Interviewer: An arginine stands out on a loop beside the target's largely hydrophobic strands. The target is an IS110 family transposase from Actinomycetes, possibly just one domain of it.

Its sequence is: MSMLAELVEVVIGVGTHKHTHTAAVLDARTGAVQDRATVDADPDGYAQLLSLAERRSGLRAWAIEGTGGYGAGLARHLADAGELVVELDRPRRPARRSP

The starting design, an 80-residue helical minibinder, is: SEEEEEEELKREMALIVAQLLYYAVIDGEDFTLEEAEEYYARLEEVVEKMPPERRKEYEEFVEEVMEGVREEVRRREEAQ

In silico complex, binder last:
């Protein structure tokens, strides 16, 4: 029985558009951007993003922009593949930061 | 099982970290220290549920993530 704590190693953040998705691969501990890719918003592009993420071992998680619904195909593809996915389904509009 | 419950907690932690890093690093224009601390509180709630014998390792991970996030937010706020 493994006693190792497997901690998330990689976060993939995806900005979505009608025809393309742009991903940044982040080191979870430092936040450093380790890779970037822009792919077509179609099954071939989804497979390319998954291949990019699979170059790293360890637990990974995806944060996908949900505004406009353009990321739904990617999110479904990743979920069907068993990936951990959160869709960010509301725009991040901060309250004012300063008084 | 305990192993299954811990795996679910690790997945929850991973998704919180993913959301945090997206806002802090990728879409960080208006991400604030107050918001970062809200994510920290959520992460600490998950750590509290972890098996006691492994809780320190998870806590150290969360502290490492938050150190980087807080530094990024402070730097951005000072530049504005």
């Amino acid at each position: 029985m493994s006693m190792l704590a497997e901690l998330v190693e990689v976060v993939i953040g995806v900005g979505t558009h009608k025809h393309t998705h742009t991903a940044a691969v982040l080191d979870a501990r430092t936040g450093a951007v380790q890779d970037r890719a822009t792919v077509d918003a179609d099954p071939d592009g989804y497979a390319q993003l998954l291949s990019l993420a699979e170059r790293r071992s360890g637990l990974r998680a995806w944060a996908i922009e949900g505004t406009g619904g353009y990321g739904a195909g990617l999110a479904r593809h990743l979920a069907d593949a068993g990936e951990l996915v959160v869709e960010l389904d509301r725009p991040r509009r901060p309250a004012r930061r300063s008084p | 099982s305990e192993e299954e419950e811990e795996e679910e907690l690790k997945r929850e932690m991973a998704l919180i970290v993913a959301q945090l890093l997206y806002y802090a690093v990728i879409d960080g224009e208006d991400f604030t220290l107050e918001e970062a601390e809200e994510y920290y509180a959520r992460l600490e709630e998950v750590v509290e549920k972890m098996p006691p014998e492994r809780r320190k390792e998870y806590e150290e991970f969360v502290e490492e993530v938050m150190e980087g996030v807080r530094e990024e937010v402070r730097r951005r706020e000072e530049a504005q």

How do they fit together?

Designer: The structures and outcomes here are all computational predictions, with no laboratory measurement behind them. The binder's first helix lies across the strands, while its third meets target L7, V8 and that arginine, R29. Every change is to the binder, and each round starts from the running best.

Interviewer: What does I26E do in the first helix?

Designer: Binder I26 rests on target G13, A24 and L26. Predicted affinity falls sharply. The glutamate keeps A24 and forms a salt bridge with target R36, but that apparently cannot repay the lost hydrophobic packing.

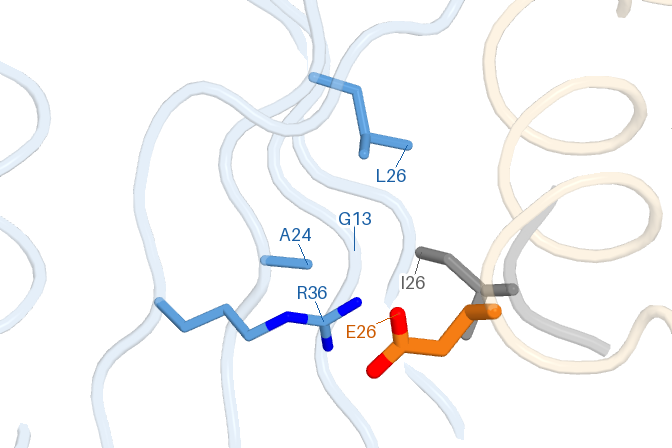
I26E near target G13, A24, L26 and R36, with the old side chain gray, the new one orange and target residues blue. In every panel, a dashed line is a polar contact in that particular model; the text follows the consensus of the predictions, so the two can differ.

Interviewer: And G68N, in the third helix?

Designer: The glycine has no steady contact with the target. The modelled interface improves, making this the running best. Asparagine hydrogen-bonds to the backbone of target R29 and packs against T30, probably anchoring the helix to that loop.

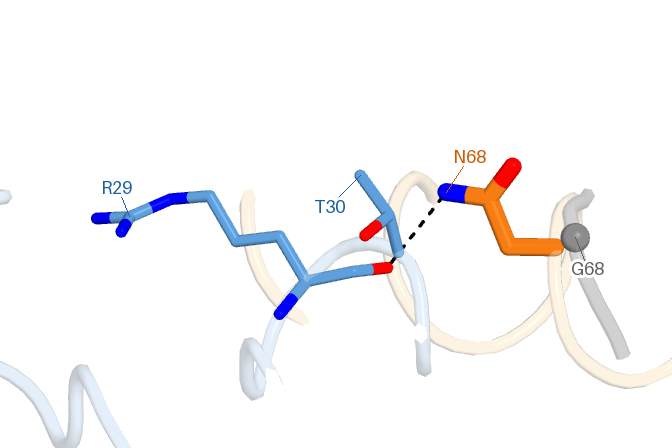
G68N beside target R29 and T30.

Interviewer: What about Y23A?

Designer: In the running best, this tyrosine lies against target L88 and P91 and hydrogen-bonds to the backbone of D89. The change is predicted to be harmful. Alanine makes no lasting contact, presumably being too short, and a new hydrogen bond from binder Y22 to target E65 does not compensate.

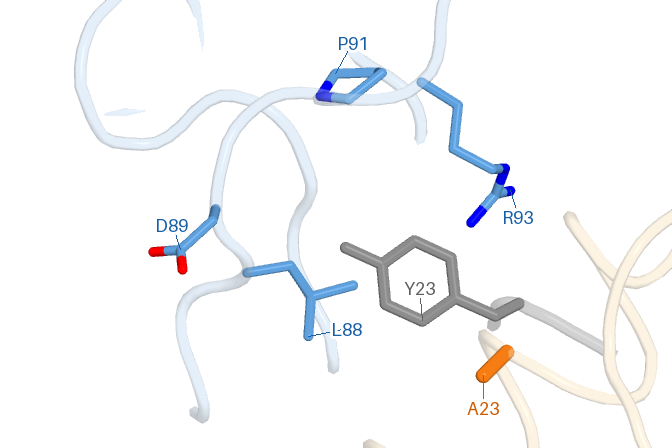
Y23A with target L88, D89, P91 and R93.

Interviewer: How does D30G fare?

Designer: This aspartate, in a binder loop, touches target R93. Predicted affinity holds steady, and the running best stays. Glycine gives up the contact, which suggests it contributes little.

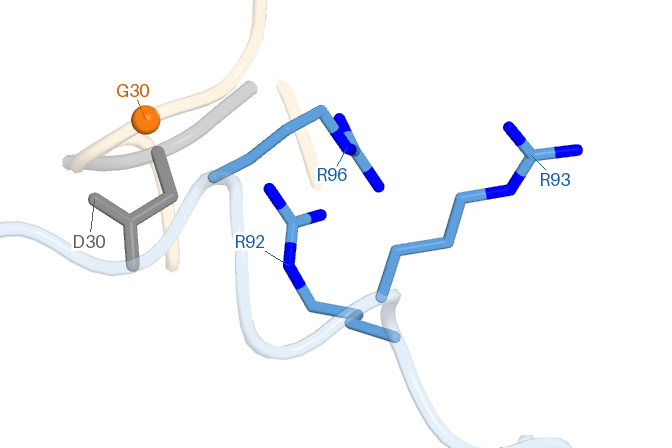
D30G near target R92, R93 and R96.

Interviewer: What happens with L21I?

Designer: The leucine, in the first helix, packs against target V11 and A28. The modelled interface deteriorates badly. Isoleucine keeps V11 but trades A28 for target L26. Branching right beside the backbone may fit this spot poorly.

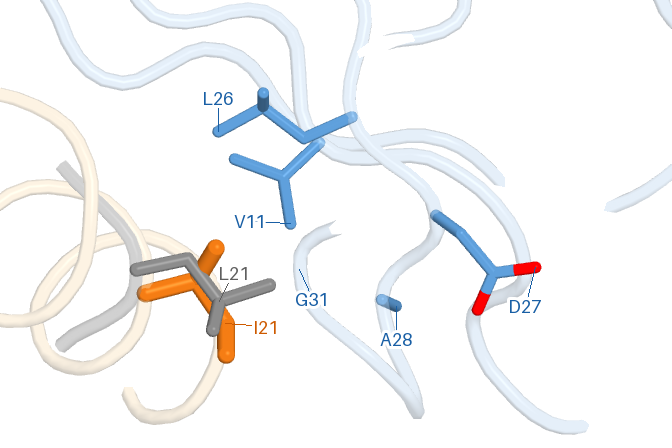
L21I among target V11, L26, D27, A28 and G31.

Interviewer: And K10I, earlier in that helix?

Designer: The lysine forms a salt bridge with target E6. Predicted affinity rises, so K10I joins G68N in the running best. Isoleucine packs on target A5 instead. A nonpolar contact may be worth more here than an exposed charge pair competing with water.

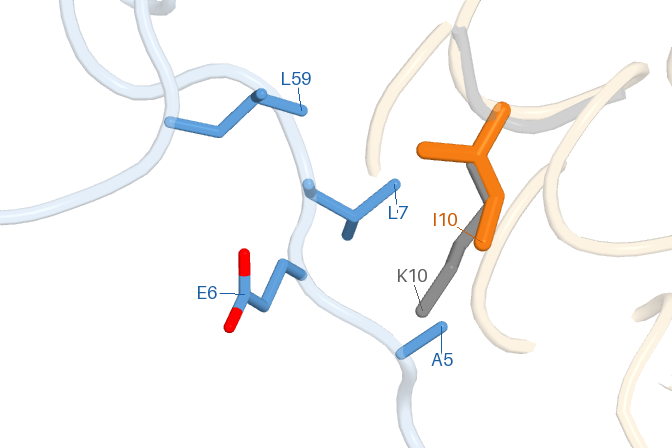
K10I beside target A5, E6, L7 and L59.

Interviewer: What does L21M do?

Designer: It replaces the same leucine on target V11 and A28. This is predicted to be harmless, though it is not adopted. Methionine holds V11 and reaches target G31. Since it also loses A28, isoleucine's trouble more likely lies in its shape than in that missing contact.

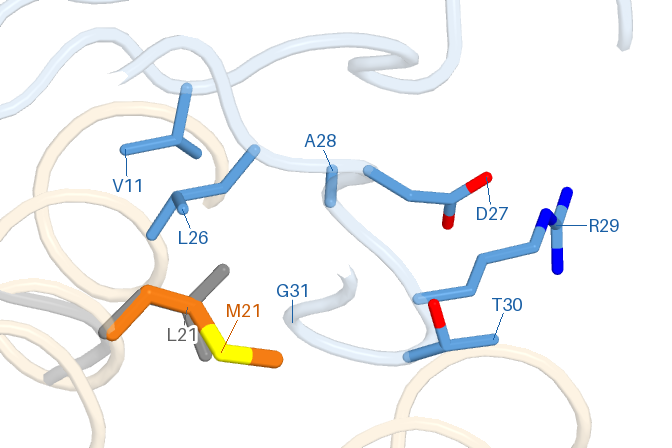
L21M with target V11 and the stretch from L26 to G31.

Interviewer: What about reversing a charge with E38R?

Designer: This glutamate in the second helix has no steady target partner. The modelled interface is essentially unchanged. Arginine finds no partner either, so the running best stands.

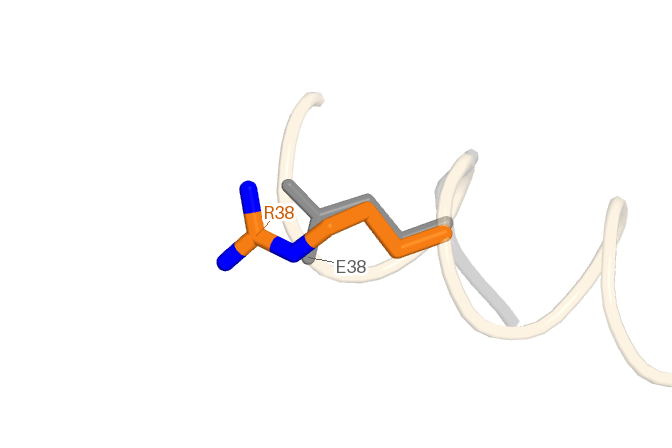
E38R, with no target residue close enough to be drawn.

Interviewer: And R54N?

Designer: That binder loop arginine only grazes target M3 and L4. Predicted affinity stays level, and the change is left out. Asparagine still brushes M3, so the position seems peripheral.

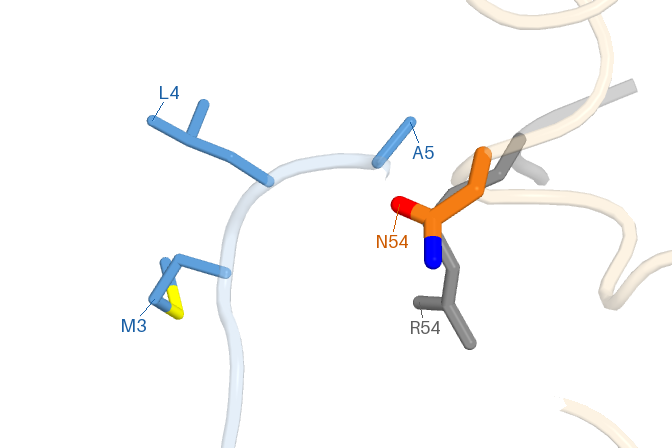
R54N near target M3, L4 and A5.

Interviewer: Back in the first helix, how does R11W go?

Designer: Binder R11 leans on target L84. Predicted affinity falls, and the binder adopts a different pose, with tryptophan against target T22, A23, A24, V33 and R36. The bulky ring may not fit the original arrangement.

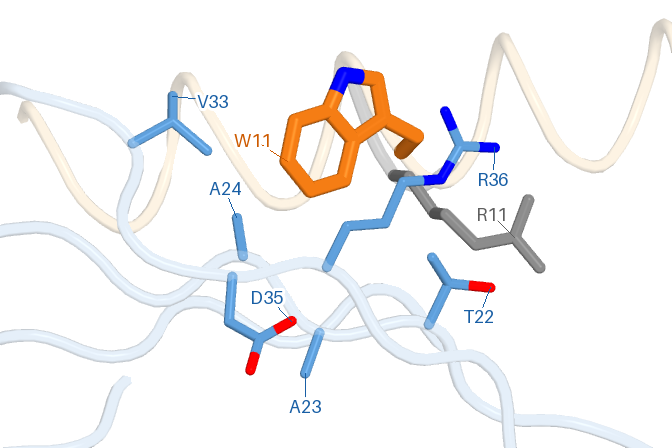
R11W, with the old binder laid onto the new pose, near target T22, A23, A24, V33, D35 and R36.

Interviewer: What of V65W, in the third helix?

Designer: The valine makes only glancing contact with target A28 and R29. The change is predicted to be very harmful. No reliable binding pose emerges, so crowding by the ring is only a guess.

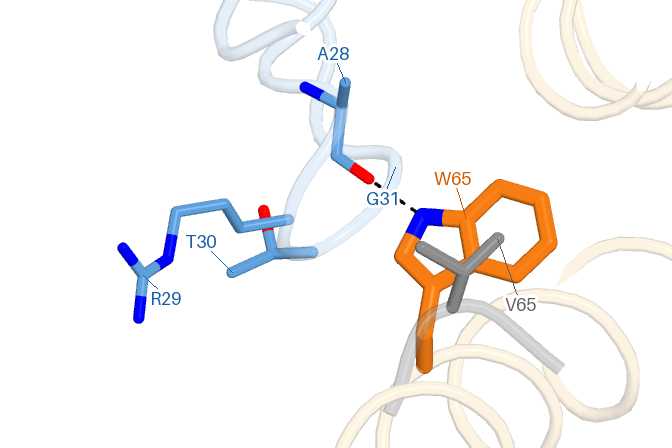
V65W with target A28, R29, T30 and G31.

Interviewer: And F61L, a turn away?

Designer: The phenylalanine sits against target L7, V8 and R29. Predicted affinity drops steeply. Leucine keeps L7 and R29 and picks up target L4, but loses V8. The broad ring probably fills this space better.

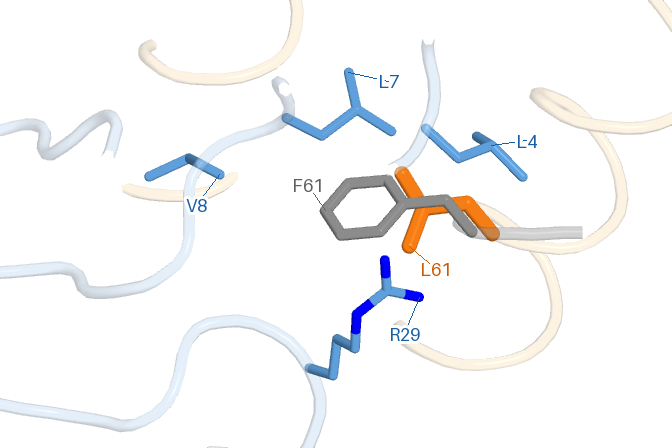
F61L among target L4, L7, V8 and R29.

Interviewer: How about V25L?

Designer: Binder V25, in the first helix, rests on target L26. The modelled interface deteriorates. Leucine keeps that contact and adds target G31, so the contacts alone do not explain the result.

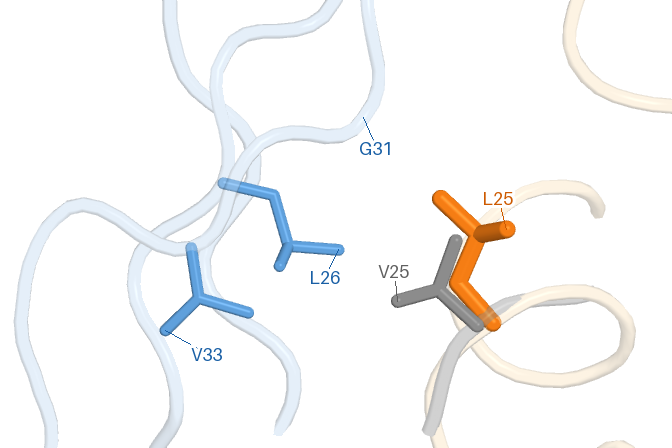
V25L beside target L26, G31 and V33.

Interviewer: What does A14T bring?

Designer: This alanine in the first helix packs on target V8. Predicted affinity falls a long way. Threonine adds target L84, but binder L15 loses target V85 and binder A18 loses target A61. Even a little extra bulk may lift the helix off the strands.

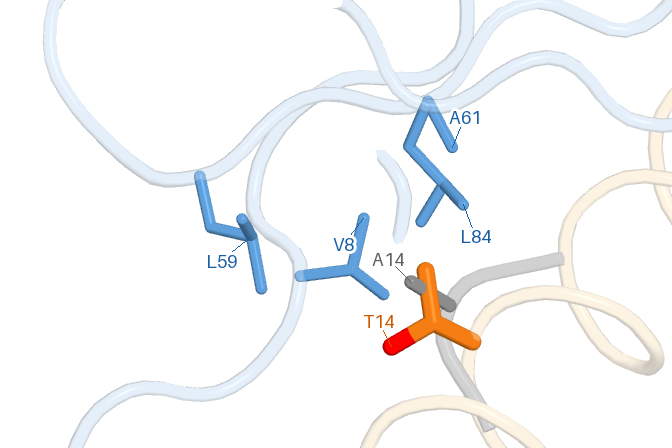
A14T with target V8, L59, A61 and L84.

Interviewer: And V65Y?

Designer: Again it is the valine skimming target A28 and R29. The modelled interface deteriorates severely. Tyrosine packs on both and hydrogen-bonds to the A28 backbone, yet binder F61 loses target V8, and binder E64 loses its salt bridge with R29. The ring seems to gain its contacts at its neighbors' expense.

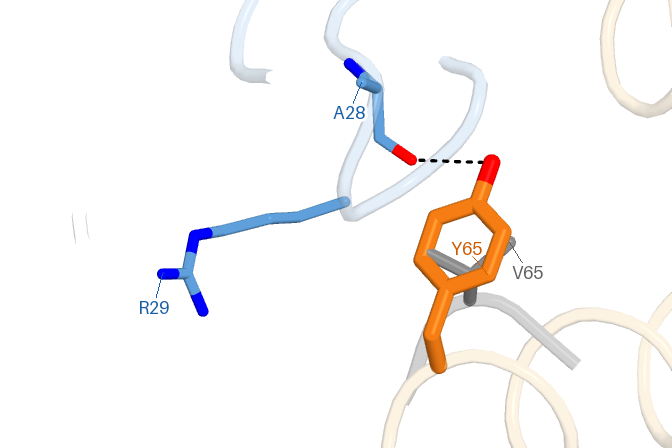
V65Y beside target A28 and R29.

Interviewer: What happens with V25D?

Designer: Aspartate replaces the valine on target L26, and this is predicted to be highly harmful. It hardly reaches target L26 or G31, and a charge likely suits that nonpolar surface poorly. With leucine also faring worse, both size and chemistry appear to matter.

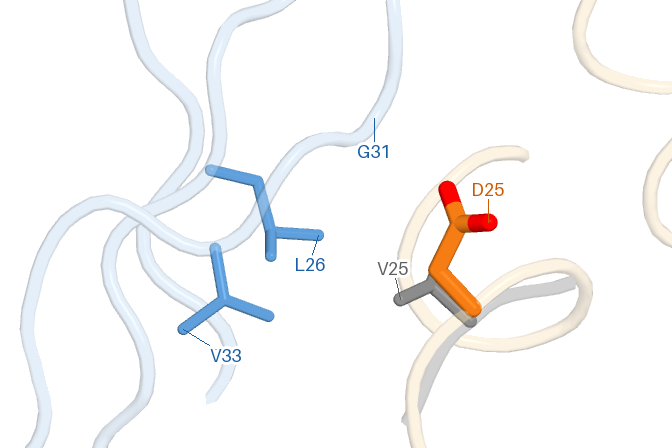
V25D near target L26, G31 and V33.

Interviewer: How does A14F turn out?

Designer: Starting from the alanine on target V8, predicted affinity plunges. Phenylalanine touches target V8, V11, A28, L59, R60 and A61, but binder V17, A18 and Y58 lose their hold on target V8, A61 and L7, respectively. As with threonine, a larger side chain probably forces the surfaces apart.

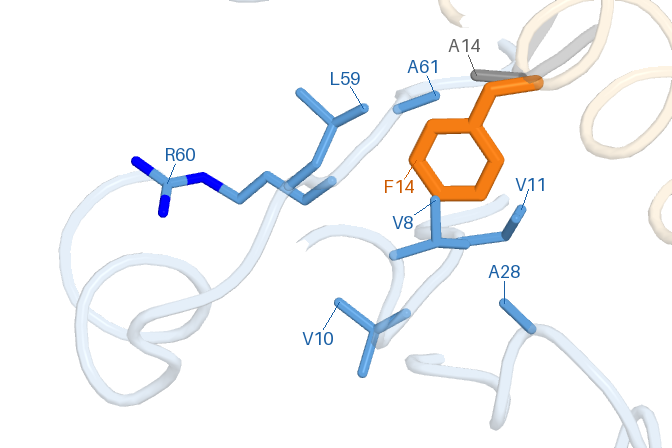
A14F among target V8, V10, V11, A28, L59, R60 and A61.

Interviewer: What about N68S?

Designer: The asparagine bonds to the target's R29 backbone and touches T30. The change is predicted to be harmless, with the running best retained. Serine makes the same contacts, suggesting that either small hydrogen-bonding side chain will serve.

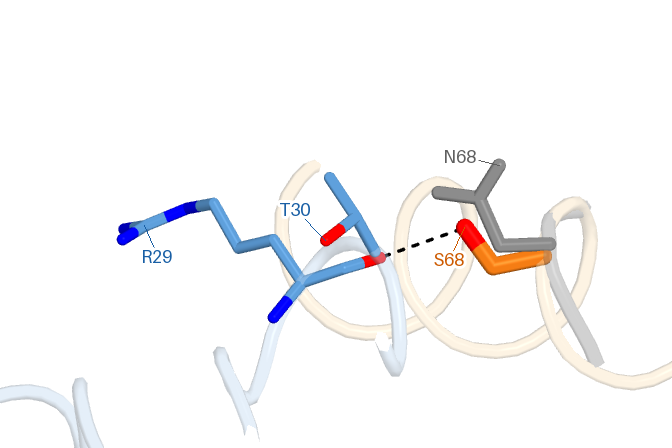
N68S beside target R29 and T30.

Interviewer: And V65G?

Designer: This strips away the valine's side chain beside target A28 and R29. Predicted affinity falls heavily. Glycine scarcely meets R29, and binder F61 again loses target V8. Since larger and smaller replacements both fare badly, valine may be bracing the third helix in position.

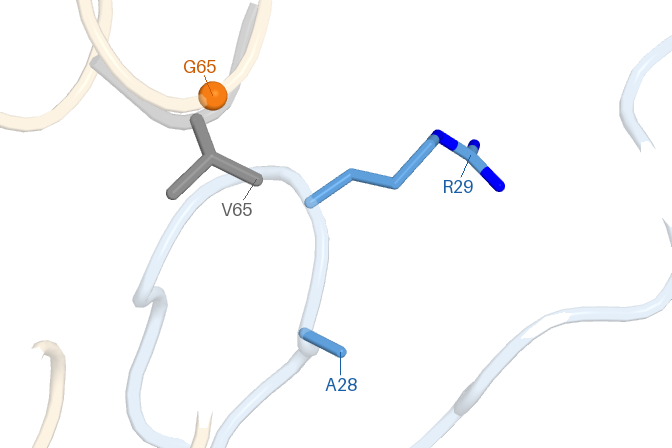
V65G near target A28 and R29.

Interviewer: Which design comes out best overall?

Designer: The one carrying K10I/G68N. Its modelled interface is confident and much improved over the start.

Its sequence is: SEEEEEEELIREMALIVAQLLYYAVIDGEDFTLEEAEEYYARLEEVVEKMPPERRKEYEEFVEEVMENVREEVRRREEAQ

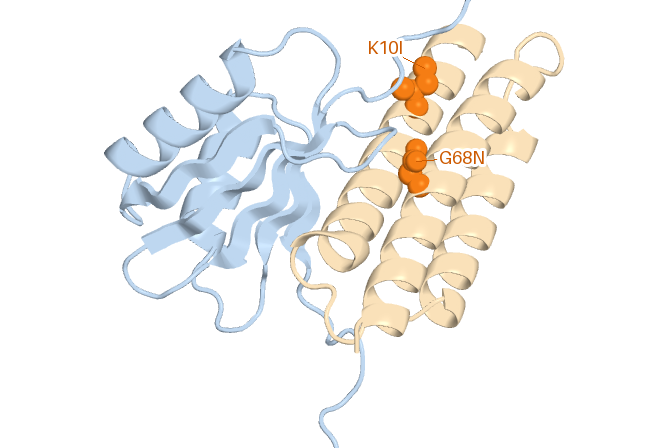
The whole final complex, with the target pale blue, the binder pale orange and the side chains that differ from the start as orange spheres.

Interviewer: So what does this target want from a binder?

Designer: The predictions favor a closely fitted, mostly nonpolar first helix. That means alanine at binder position 14 against target V8, leucine or methionine at 21 over V11, and valine at 25 and isoleucine at 26 around target L26. Tyrosine at 23 covers target L88, and isoleucine at 10 meets A5. Binder L15, A18 and Y22 also lie on the strands, though no round changes them.

On the third helix, they favor phenylalanine at 61 against target L7, V8 and R29, valine at 65, and asparagine or serine at 68 to bond with the R29 backbone. Binder positions 30, 38 and 54 tolerate the changes tried.

They disfavor negative charge at 25 or 26, isoleucine at 21, added bulk at 11, 14, 25 or 65, and smaller side chains at 23, 61 or 65. Extra contacts are not expected to help when they displace the packing around them.